Fitting an antibody to a PepSY domain-containing protein

The surface our antibody covers is made mostly of strands and loops, with exposed aromatic side chains lying among charged ones. It belongs to our target, a PepSY domain-containing protein from Hyphomicrobiales.

Target sequence: MSRAFVSEGNSVPQVFASADSAESAANLQRAMDGKDYDYEVRPRQRGGYMVARLSKDGTFDSWVEE

Starting antibody Fv: VH: QVQLVQSGAEVKKPGSSVKVSCKASGGTFSNFNISWVRQAPGQGLEWMGWIFVYPDLTNYAQKFQGRVIITADESSNTAYMELNSLKSEDTAVYYCAKGLFVRESRGRWSYTGAFDIWGQGTMVTVSS VL: DIVLTQTPLSLPVSLGDQASISCRSSQSLLSSNGKNHLHWYLQKPGQSPKLLIYKASDRFSGVPDRFSGSGSGTDFTLKISRVEAEDLGVYFCSQYGRKDVITFGAGTKLELK

Computed backbone of the complex, before any changes:
């Protein structure tokens, strides 16, 4: 079933105050679907950290959200 | 409705630089992925790079690495592409384009690498 | 970079014909998650490209159902069941893959005989 959506940017990526808290969130994600995705902690230029969800070939898929 | 409006045409000399702007209206600019794509006269489309605005994260095509700088200003909802050391073969229409995110069956918004909204294009002519 | 080869480069048609355009990828575009990040655009003369099909087969909003996309892995096809005058122009495929790189095919010009 095809659903065409124009992204309005309604999803807000989760921002973590520390690399340790971001890595903990990445580990939780790996436990849930790590066979299908890889997770990377990435620093945000204006402060904080985000968790990228990557396809197994290393391409960016999405940001981990709240 | 999201719209992208680009700055006007430019005529440049070889060796100079150009900076093209792309102002977004509608949507939430901070969540956008903005690509720059160029098209030389009578030619196909060539992807130059993109930016994820909120994390200020860029990726450039290898051909343009070191010559192109893509930036975004959240306060003005404007993305920019600067191309340095211009040559005559850089004569092209330059487009900005918004990346398409789709909602997966689990509610996640995933990046597709498709471009759902395009600016009108900016002609940059590089001549002596 | 992944190379996309489109055939034919020029496709002369009469209005009402079925048209079929091929895009072949130098590497498989099928991700481990079952997604093909292969997209189709139409560029009419003097206009910006417009998205038609994304993820190989999903029709973008407002695109008529006479457009359909199919294929997986390396071989993809765009079909137009009944060509109308507004369908004339250049069709591009594009892909999004390894190292977050985006590339385009060279284009297929759909034109009247």
């Amino acid at each position: 079933m095809s659903r065409a959506f124009v992204s309005e940017g309604n999803s807000v990526p989760q921002v973590f105050a520390s690399a340790d808290s971001a890595e903990s969130a990445a580990n939780l994600q790996r436990a849930m679907d790590g066979k299908d995705y890889d997770y990377e902690v990435r620093p945000r230029q204006r402060g904080g950290y985000m968790v990228a969800r990557l396809s197994k070939d290393g391409t960016f898929d999405s940001w981990v959200e709240e | 409705q999201v719209q992208l409006v680009q700055s006007g045409a430019e005529v440049k000399k070889p060796g100079s630089s150009v900076k093209v702007s792309c102002k977004a209206s509608g949507g939430t600019f901070s969540n956008f992925n903005i690509s720059w794509v160029r098209q030389a006269p009578g030619q196909g489309l060539e992807w130059m790079g993109w930016i994820f605005v909120y994390p200020d994260l860029t990726n450039y095509a290898q051909k343009f690495q070191g010559r192109v700088i893509i930036t975004a200003d959240e306060s003005s909802n404007t993305a920019y592409m600067e191309l340095n050391s211009l040559k005559s073969e850089d004569t092209a229409v330059y487009y900005c384009a918004k990346g398409l995110f789709v909602r997966e069956s689990r509610g996640r918004w995933s990046y597709t690498g498709a471009f759902d909204i395009w600016g009108q294009g900016t002609m940059v002519t590089v001549s002596s | 970079d992944i190379v996309l080869t489109q055939t034919p480069l020029s496709l002369p048609v009469s209005l009402g014909d079925q048209a079929s355009i091929s895009c072949r990828s130098s590497q498989s575009l099928l991700s481990s998650n079952g997604k093909n990040h292969l997209h189709w655009y139409l560029q009419k003369p003097g206009q910006s490209p417009k998205l038609l099909i994304y993820k190989a087969s999903d029709r973008f909003s407002g695109v008529p159902d006479r457009f359909s996309g199919s294929g997986s892995g390396t071989d993809f096809t765009l079909k137009i069941s009944r060509v109308e005058a507004e369908d004339l122009g250049v069709y591009f495929c594009s892909q999004y893959g390894r190292k977050d790189v985006i590339t385009f095919g060279a284009g297929t010009k759909l034109e009247l005989k």

Every structure and binding effect here is a computational prediction, not a laboratory measurement. Antibody residues are marked heavy or light and numbered sequentially along each chain. Each variant is built on, and compared with, the best design so far, which we call the template.

Can you tell me whether heavy Arg108→Ile with light Asn33→Tyr is predicted to improve on the template? No, it is a step backward. In CDR-H3, heavy Arg108 hydrogen-bonds to target Tyr37 and lies against target Arg53 and Ser62, while light Asn33 in CDR-L1 also touches Tyr37. Isoleucine removes a positive charge near Arg53, but sacrifices reach and hydrogen bonding. The variant cannot be placed reliably, and either mutation could be responsible.

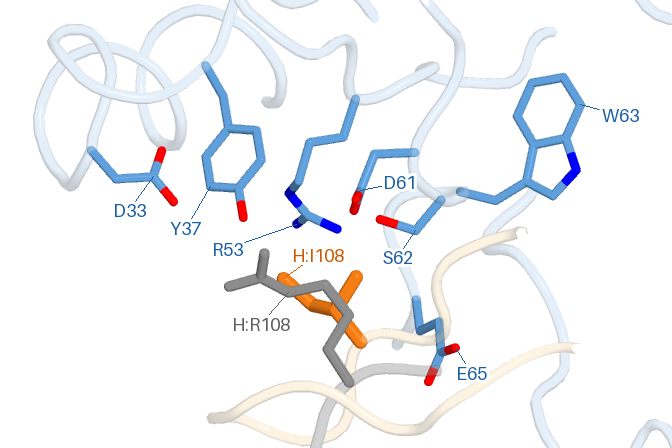
Heavy Arg108→Ile is laid onto the template's pose near target Tyr37, Arg53 and Ser62, with the old side chain gray, the new one orange and target residues blue. Throughout, dashed lines are the polar contacts of just the one model drawn; a bond that most other predictions lack is treated as absent in the text.

How would you characterise the impact of light Tyr54→Pro on the bound state? Its predicted stability is about the same. This framework tyrosine rests on target Ala4 and hydrogen-bonds to its backbone. Proline touches target Phe5 instead, as heavy Leu100 and light Phe60 now do, so new packing may offset the lost bond. We keep the template.

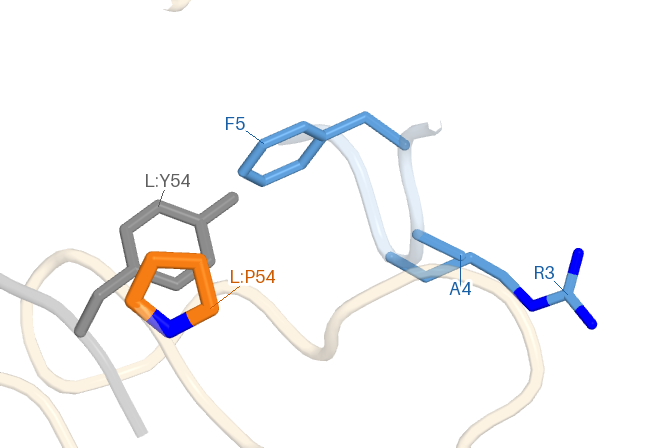
Light Tyr54→Pro is shown beside target Ala4 and Phe5.

Is heavy Ser110→Arg with light Asp100→His an improvement? No, predicted binding is worse. In the template, heavy Ser110 in CDR-H3 hydrogen-bonds to target Asp61, and light Asp100 in CDR-L3 to the backbone of target Phe60. Larger side chains may not fit these polar contacts, though we have no dependable structure to check.

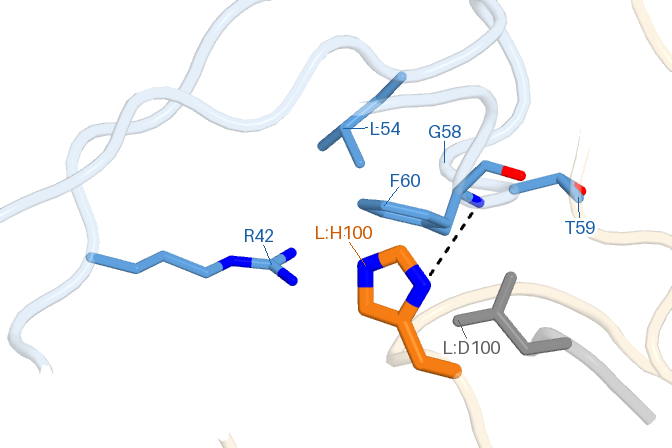
Light Asp100→His is shown near target Arg42, Thr59 and Phe60.

Would you expect heavy Leu57→Met with light Tyr54→Leu to beat the template? No, they are predicted to be roughly equal, and neither mutation is kept. Methionine in CDR-H2 covers target Trp63 as leucine does, one hydrophobic side chain standing in for another. Light Leu54 trades target Ala4 for Phe5, again suggesting that the tyrosine's hydrogen bond is dispensable.

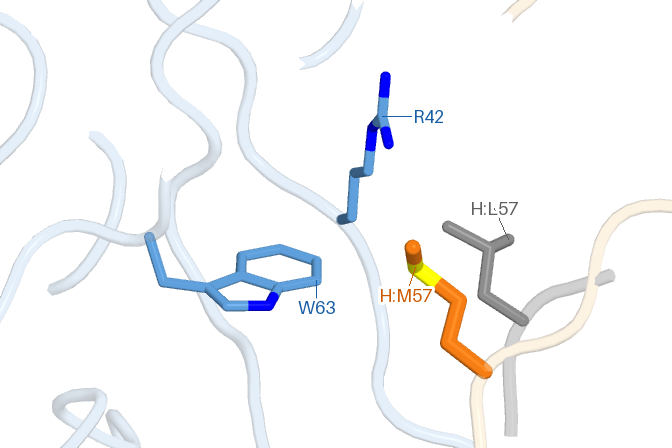
Heavy Leu57→Met is shown beside target Arg42 and Trp63.

What do heavy Tyr111→Phe and heavy Asp116→Gln, both in CDR-H3, do to the bound state? They leave its computed stability essentially unaltered, so the template stands. Either ring at heavy 111 lies against target Phe60, with a backbone-to-backbone hydrogen bond to target Asp61, so the hydroxyl seems unnecessary. Heavy 116 makes no lasting contact before or after. Light Asn33 gains a hydrogen bond to target Ser55, without evident benefit.

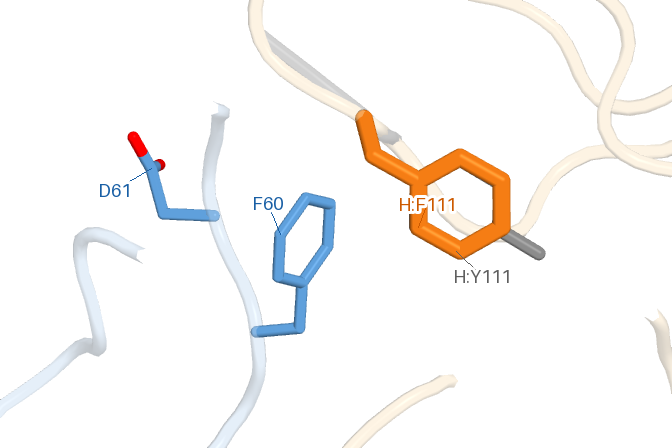
Heavy Tyr111→Phe is shown with target Phe60 and Asp61.

Does heavy Val102→Met with heavy Tyr111→Ile improve on the template? No, the prediction is worse, and the binding position becomes uncertain. Heavy Val102 in CDR-H3 has no steady hold on the target, so suspicion falls on replacing the flat ring against target Phe60 with a branched side chain. The pair cannot prove it.

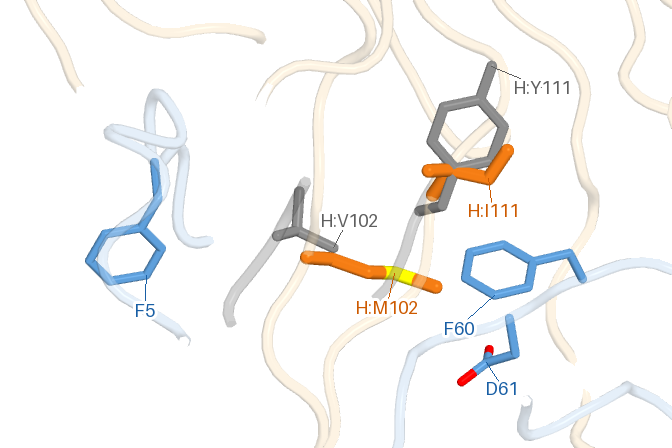
Heavy Tyr111→Ile and Val102→Met are laid onto the template's pose near target Phe5, Phe60 and Asp61.

Can you say whether heavy Asn31→Tyr is predicted to be an improvement? Yes, it is, and this variant becomes the template. The asparagine in CDR-H1 touches target Gly9 and hydrogen-bonds to the backbones of Gly9 and Ser11. Tyrosine settles farther along that target loop, on Val12 and Pro13. Covering these nonpolar side chains is plausibly worth more than hydrogen bonds that water can also supply.

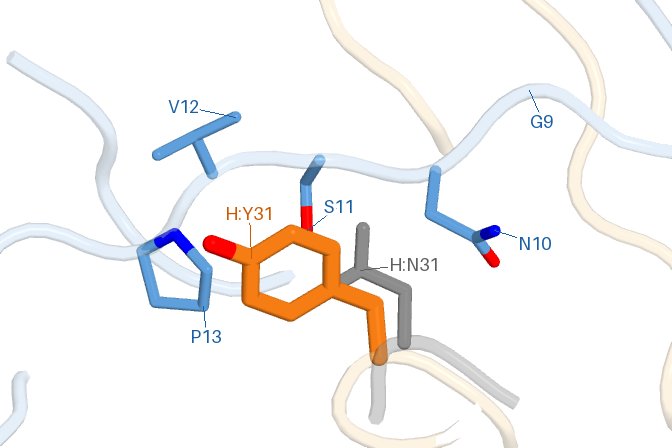
Heavy Asn31→Tyr is shown along the target loop from Gly9 to Pro13.

How do heavy Gly107→Leu and heavy Tyr111→Arg affect the bound state? It is predicted to be greatly destabilised, and no trustworthy complex emerges. Arginine puts a charge where a ring meets target Phe60. Heavy Gly107 has no regular target contact, but replacing a flexible glycine could also distort CDR-H3.

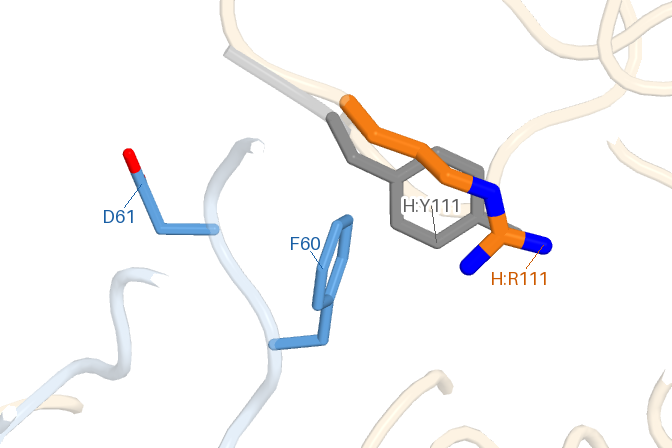
Heavy Tyr111→Arg is shown with target Phe60 and Asp61.

Is heavy Tyr111→Lys, alone, an improvement? No, it is a large step backward in predicted binding. You might imagine lysine pairing with target Asp61, but the template's bond from this position runs between backbones, while the side chain lies on target Phe60. Although the variant's placement is unresolved, a flexible, charged chain seems a poor substitute for that ring.

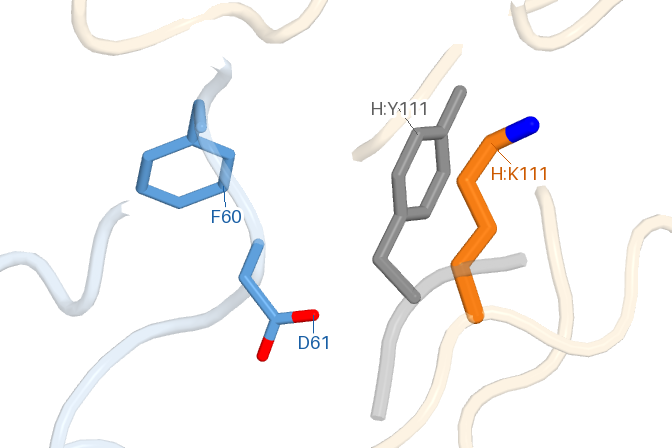
Heavy Tyr111→Lys is shown with target Phe60 and Asp61.

Would you expect heavy Trp109→Thr with light Tyr96→Ile to do better than the template? No, it is predicted to do worse. Heavy Trp109 in CDR-H3 covers target Gly9, Asn10 and Ser11. Light Tyr96 in CDR-L3 leans on target Thr59 and hydrogen-bonds to the backbone of target Phe60. The smaller replacements probably give up contact, but without a reliable structure we cannot apportion the loss.

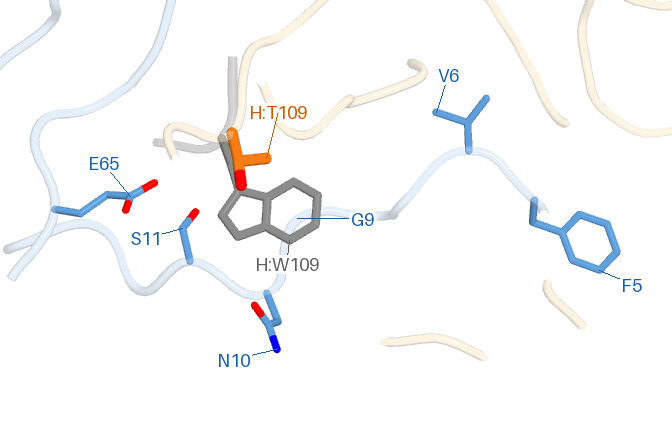
Heavy Trp109→Thr is shown near target Gly9, Asn10 and Ser11.

What is the impact of heavy Leu100→Tyr with heavy Arg108→Leu? The modelled bound state is strongly destabilised, with no well-defined arrangement. In this template heavy Arg108 forms a salt bridge with target Asp33, which leucine cannot make. Heavy Leu100, also in CDR-H3, has no consistent contact, though tyrosine might crowd the loop. Both variants with a hydrophobic residue at heavy 108 lose ground, but each carries a second mutation.

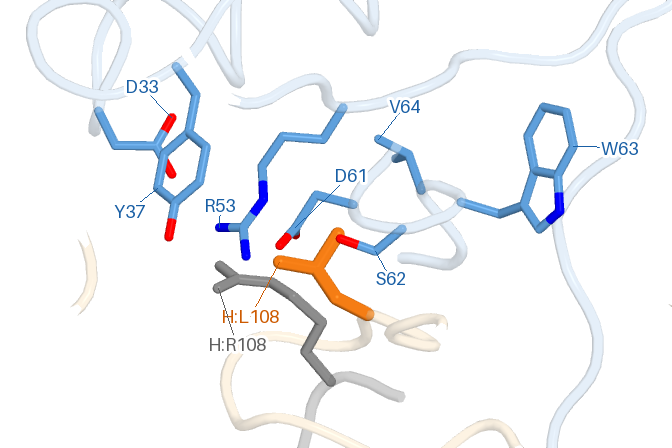
Heavy Arg108→Leu is shown among target Asp33, Arg53 and Ser62.

Is heavy Tyr111→Thr with light Phe60→Val an advance? No, computed binding is worse, and the geometry is left in doubt. Light Phe60 in CDR-L2 does not steadily engage the target. The likelier cause is that threonine is too small to replace the ring against the target's own Phe60.

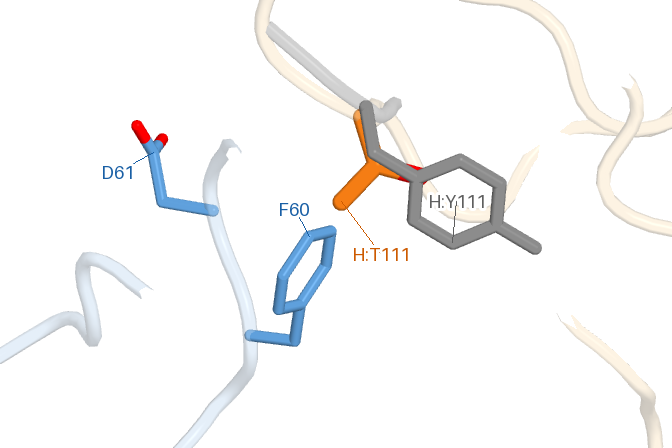
Heavy Tyr111→Thr is shown with target Phe60 and Asp61.

Can you tell me whether heavy Tyr54→Ile with heavy Trp109→His is predicted to improve on the template? Yes, by a large margin, and both are carried forward. In CDR-H2, isoleucine keeps the packing against target Arg44 and Met50, while losing target Val15 and a backbone hydrogen bond to Arg44. Histidine retains target Ser11 from the tryptophan's contacts and reaches target Glu65, hydrogen-bonding to it through both side chain and backbone. Light Ser32 stops packing against target Lys56. The bonds to Glu65 are an attractive explanation, but neither mutation is tested alone.

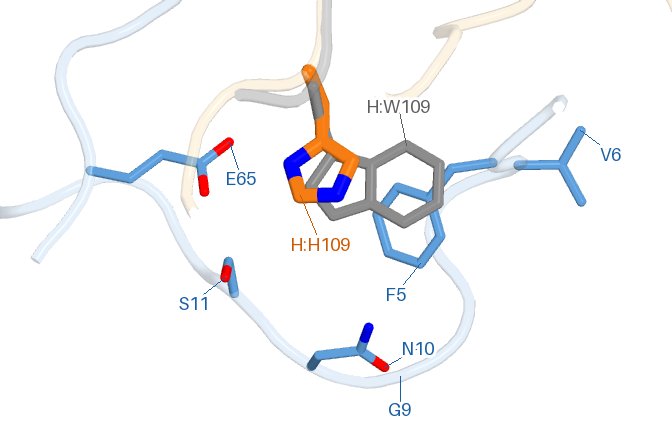
Heavy Trp109→His is shown near target Asn10, Ser11 and Glu65.

How would you characterise the effect of heavy Ser110→Gln? The bound state is predicted to be destabilised. Glutamine keeps the hydrogen bond to target Asp61 and adds packing there, while heavy Phe101 gains target Asn10, so those contacts do not explain the loss. Heavy Arg108, however, shifts its packing from target Arg53 to Val64 and Glu65, hinting that extra bulk disturbs the loop.

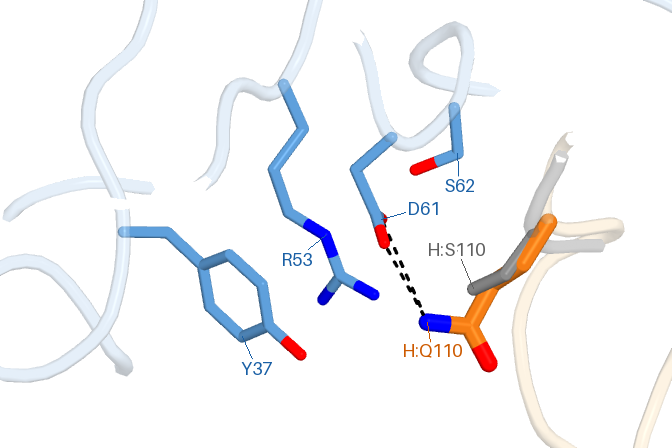
Heavy Ser110→Gln is shown beside target Arg53, Asp61 and Ser62.

Is heavy Tyr31→Val with heavy Arg103→Ile better than the template? No, it is expected to bind less well. Valine gives up target Val12 and Pro13 and only grazes Gly9 and Ser11. Isoleucine in CDR-H3 removes a like charge near target Arg3 but merely brushes target Phe5. New packing elsewhere, on target Val6 and Lys56, does not compensate. The lost ring is the likelier culprit, given the earlier gain at heavy 31.

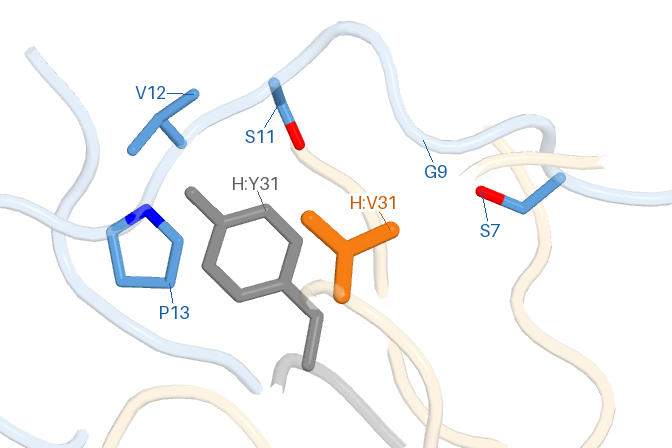
Heavy Tyr31→Val is shown near target Gly9, Ser11, Val12 and Pro13.

Would you expect heavy Leu57→Gln to improve on the template? Yes, predicted binding improves, and we keep it. Leucine lies on target Trp63, whereas glutamine lies against target Arg42 and hydrogen-bonds to it. An amide oxygen suits arginine, which may be why glutamine helps where the methionine variant does not. Elsewhere, heavy Phe101 meets target Ser11, light Asn33 gains a bond to the backbone of target Asp36, and light Ser32 loses one to that of target Lys56.

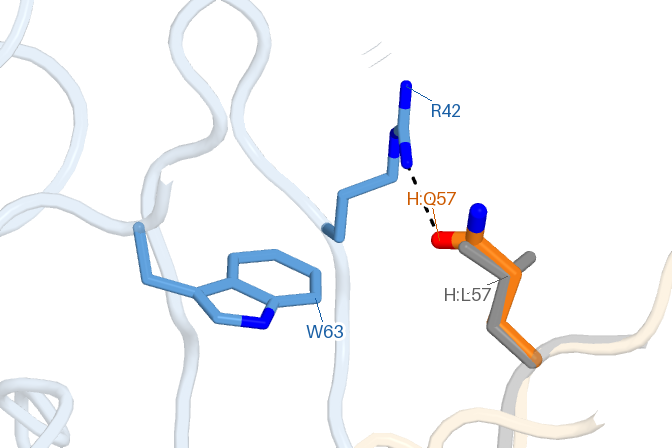
Heavy Leu57→Gln is shown beside target Arg42 and Trp63.

That variant is the best overall, carrying heavy Asn31→Tyr, Tyr54→Ile, Leu57→Gln and Trp109→His. Its interface is modelled with confidence, and it is predicted to bind far better than the starting design.

Final sequence: VH: QVQLVQSGAEVKKPGSSVKVSCKASGGTFSYFNISWVRQAPGQGLEWMGWIFVIPDQTNYAQKFQGRVIITADESSNTAYMELNSLKSEDTAVYYCAKGLFVRESRGRHSYTGAFDIWGQGTMVTVSS VL: DIVLTQTPLSLPVSLGDQASISCRSSQSLLSSNGKNHLHWYLQKPGQSPKLLIYKASDRFSGVPDRFSGSGSGTDFTLKISRVEAEDLGVYFCSQYGRKDVITFGAGTKLELK

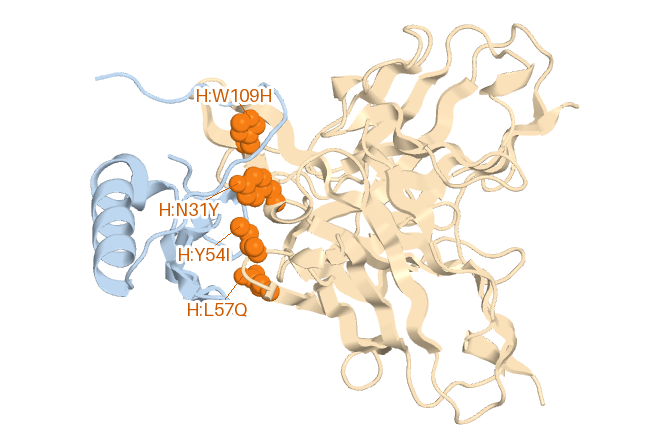
The whole final complex shows the target in pale blue, the antibody in pale orange and the mutated side chains as orange spheres.

So what does this target want from a binder? The predictions favor an aromatic ring at heavy 111 against target Phe60, and tyrosine at heavy 31 over target Val12 and Pro13. They favor glutamine at heavy 57 as a hydrogen-bonding partner for target Arg42 and, as a pair, isoleucine at heavy 54 on target Arg44 and Met50 with histidine at heavy 109 reaching target Glu65. Less directly, they support keeping heavy Arg108 and light Tyr96 and Asp100, each with a polar contact, while light 54 appears tolerant. They count against enlarging heavy Ser110, against shrinking heavy Tyr31, and most strongly against replacing the ring at heavy 111 with a positive charge.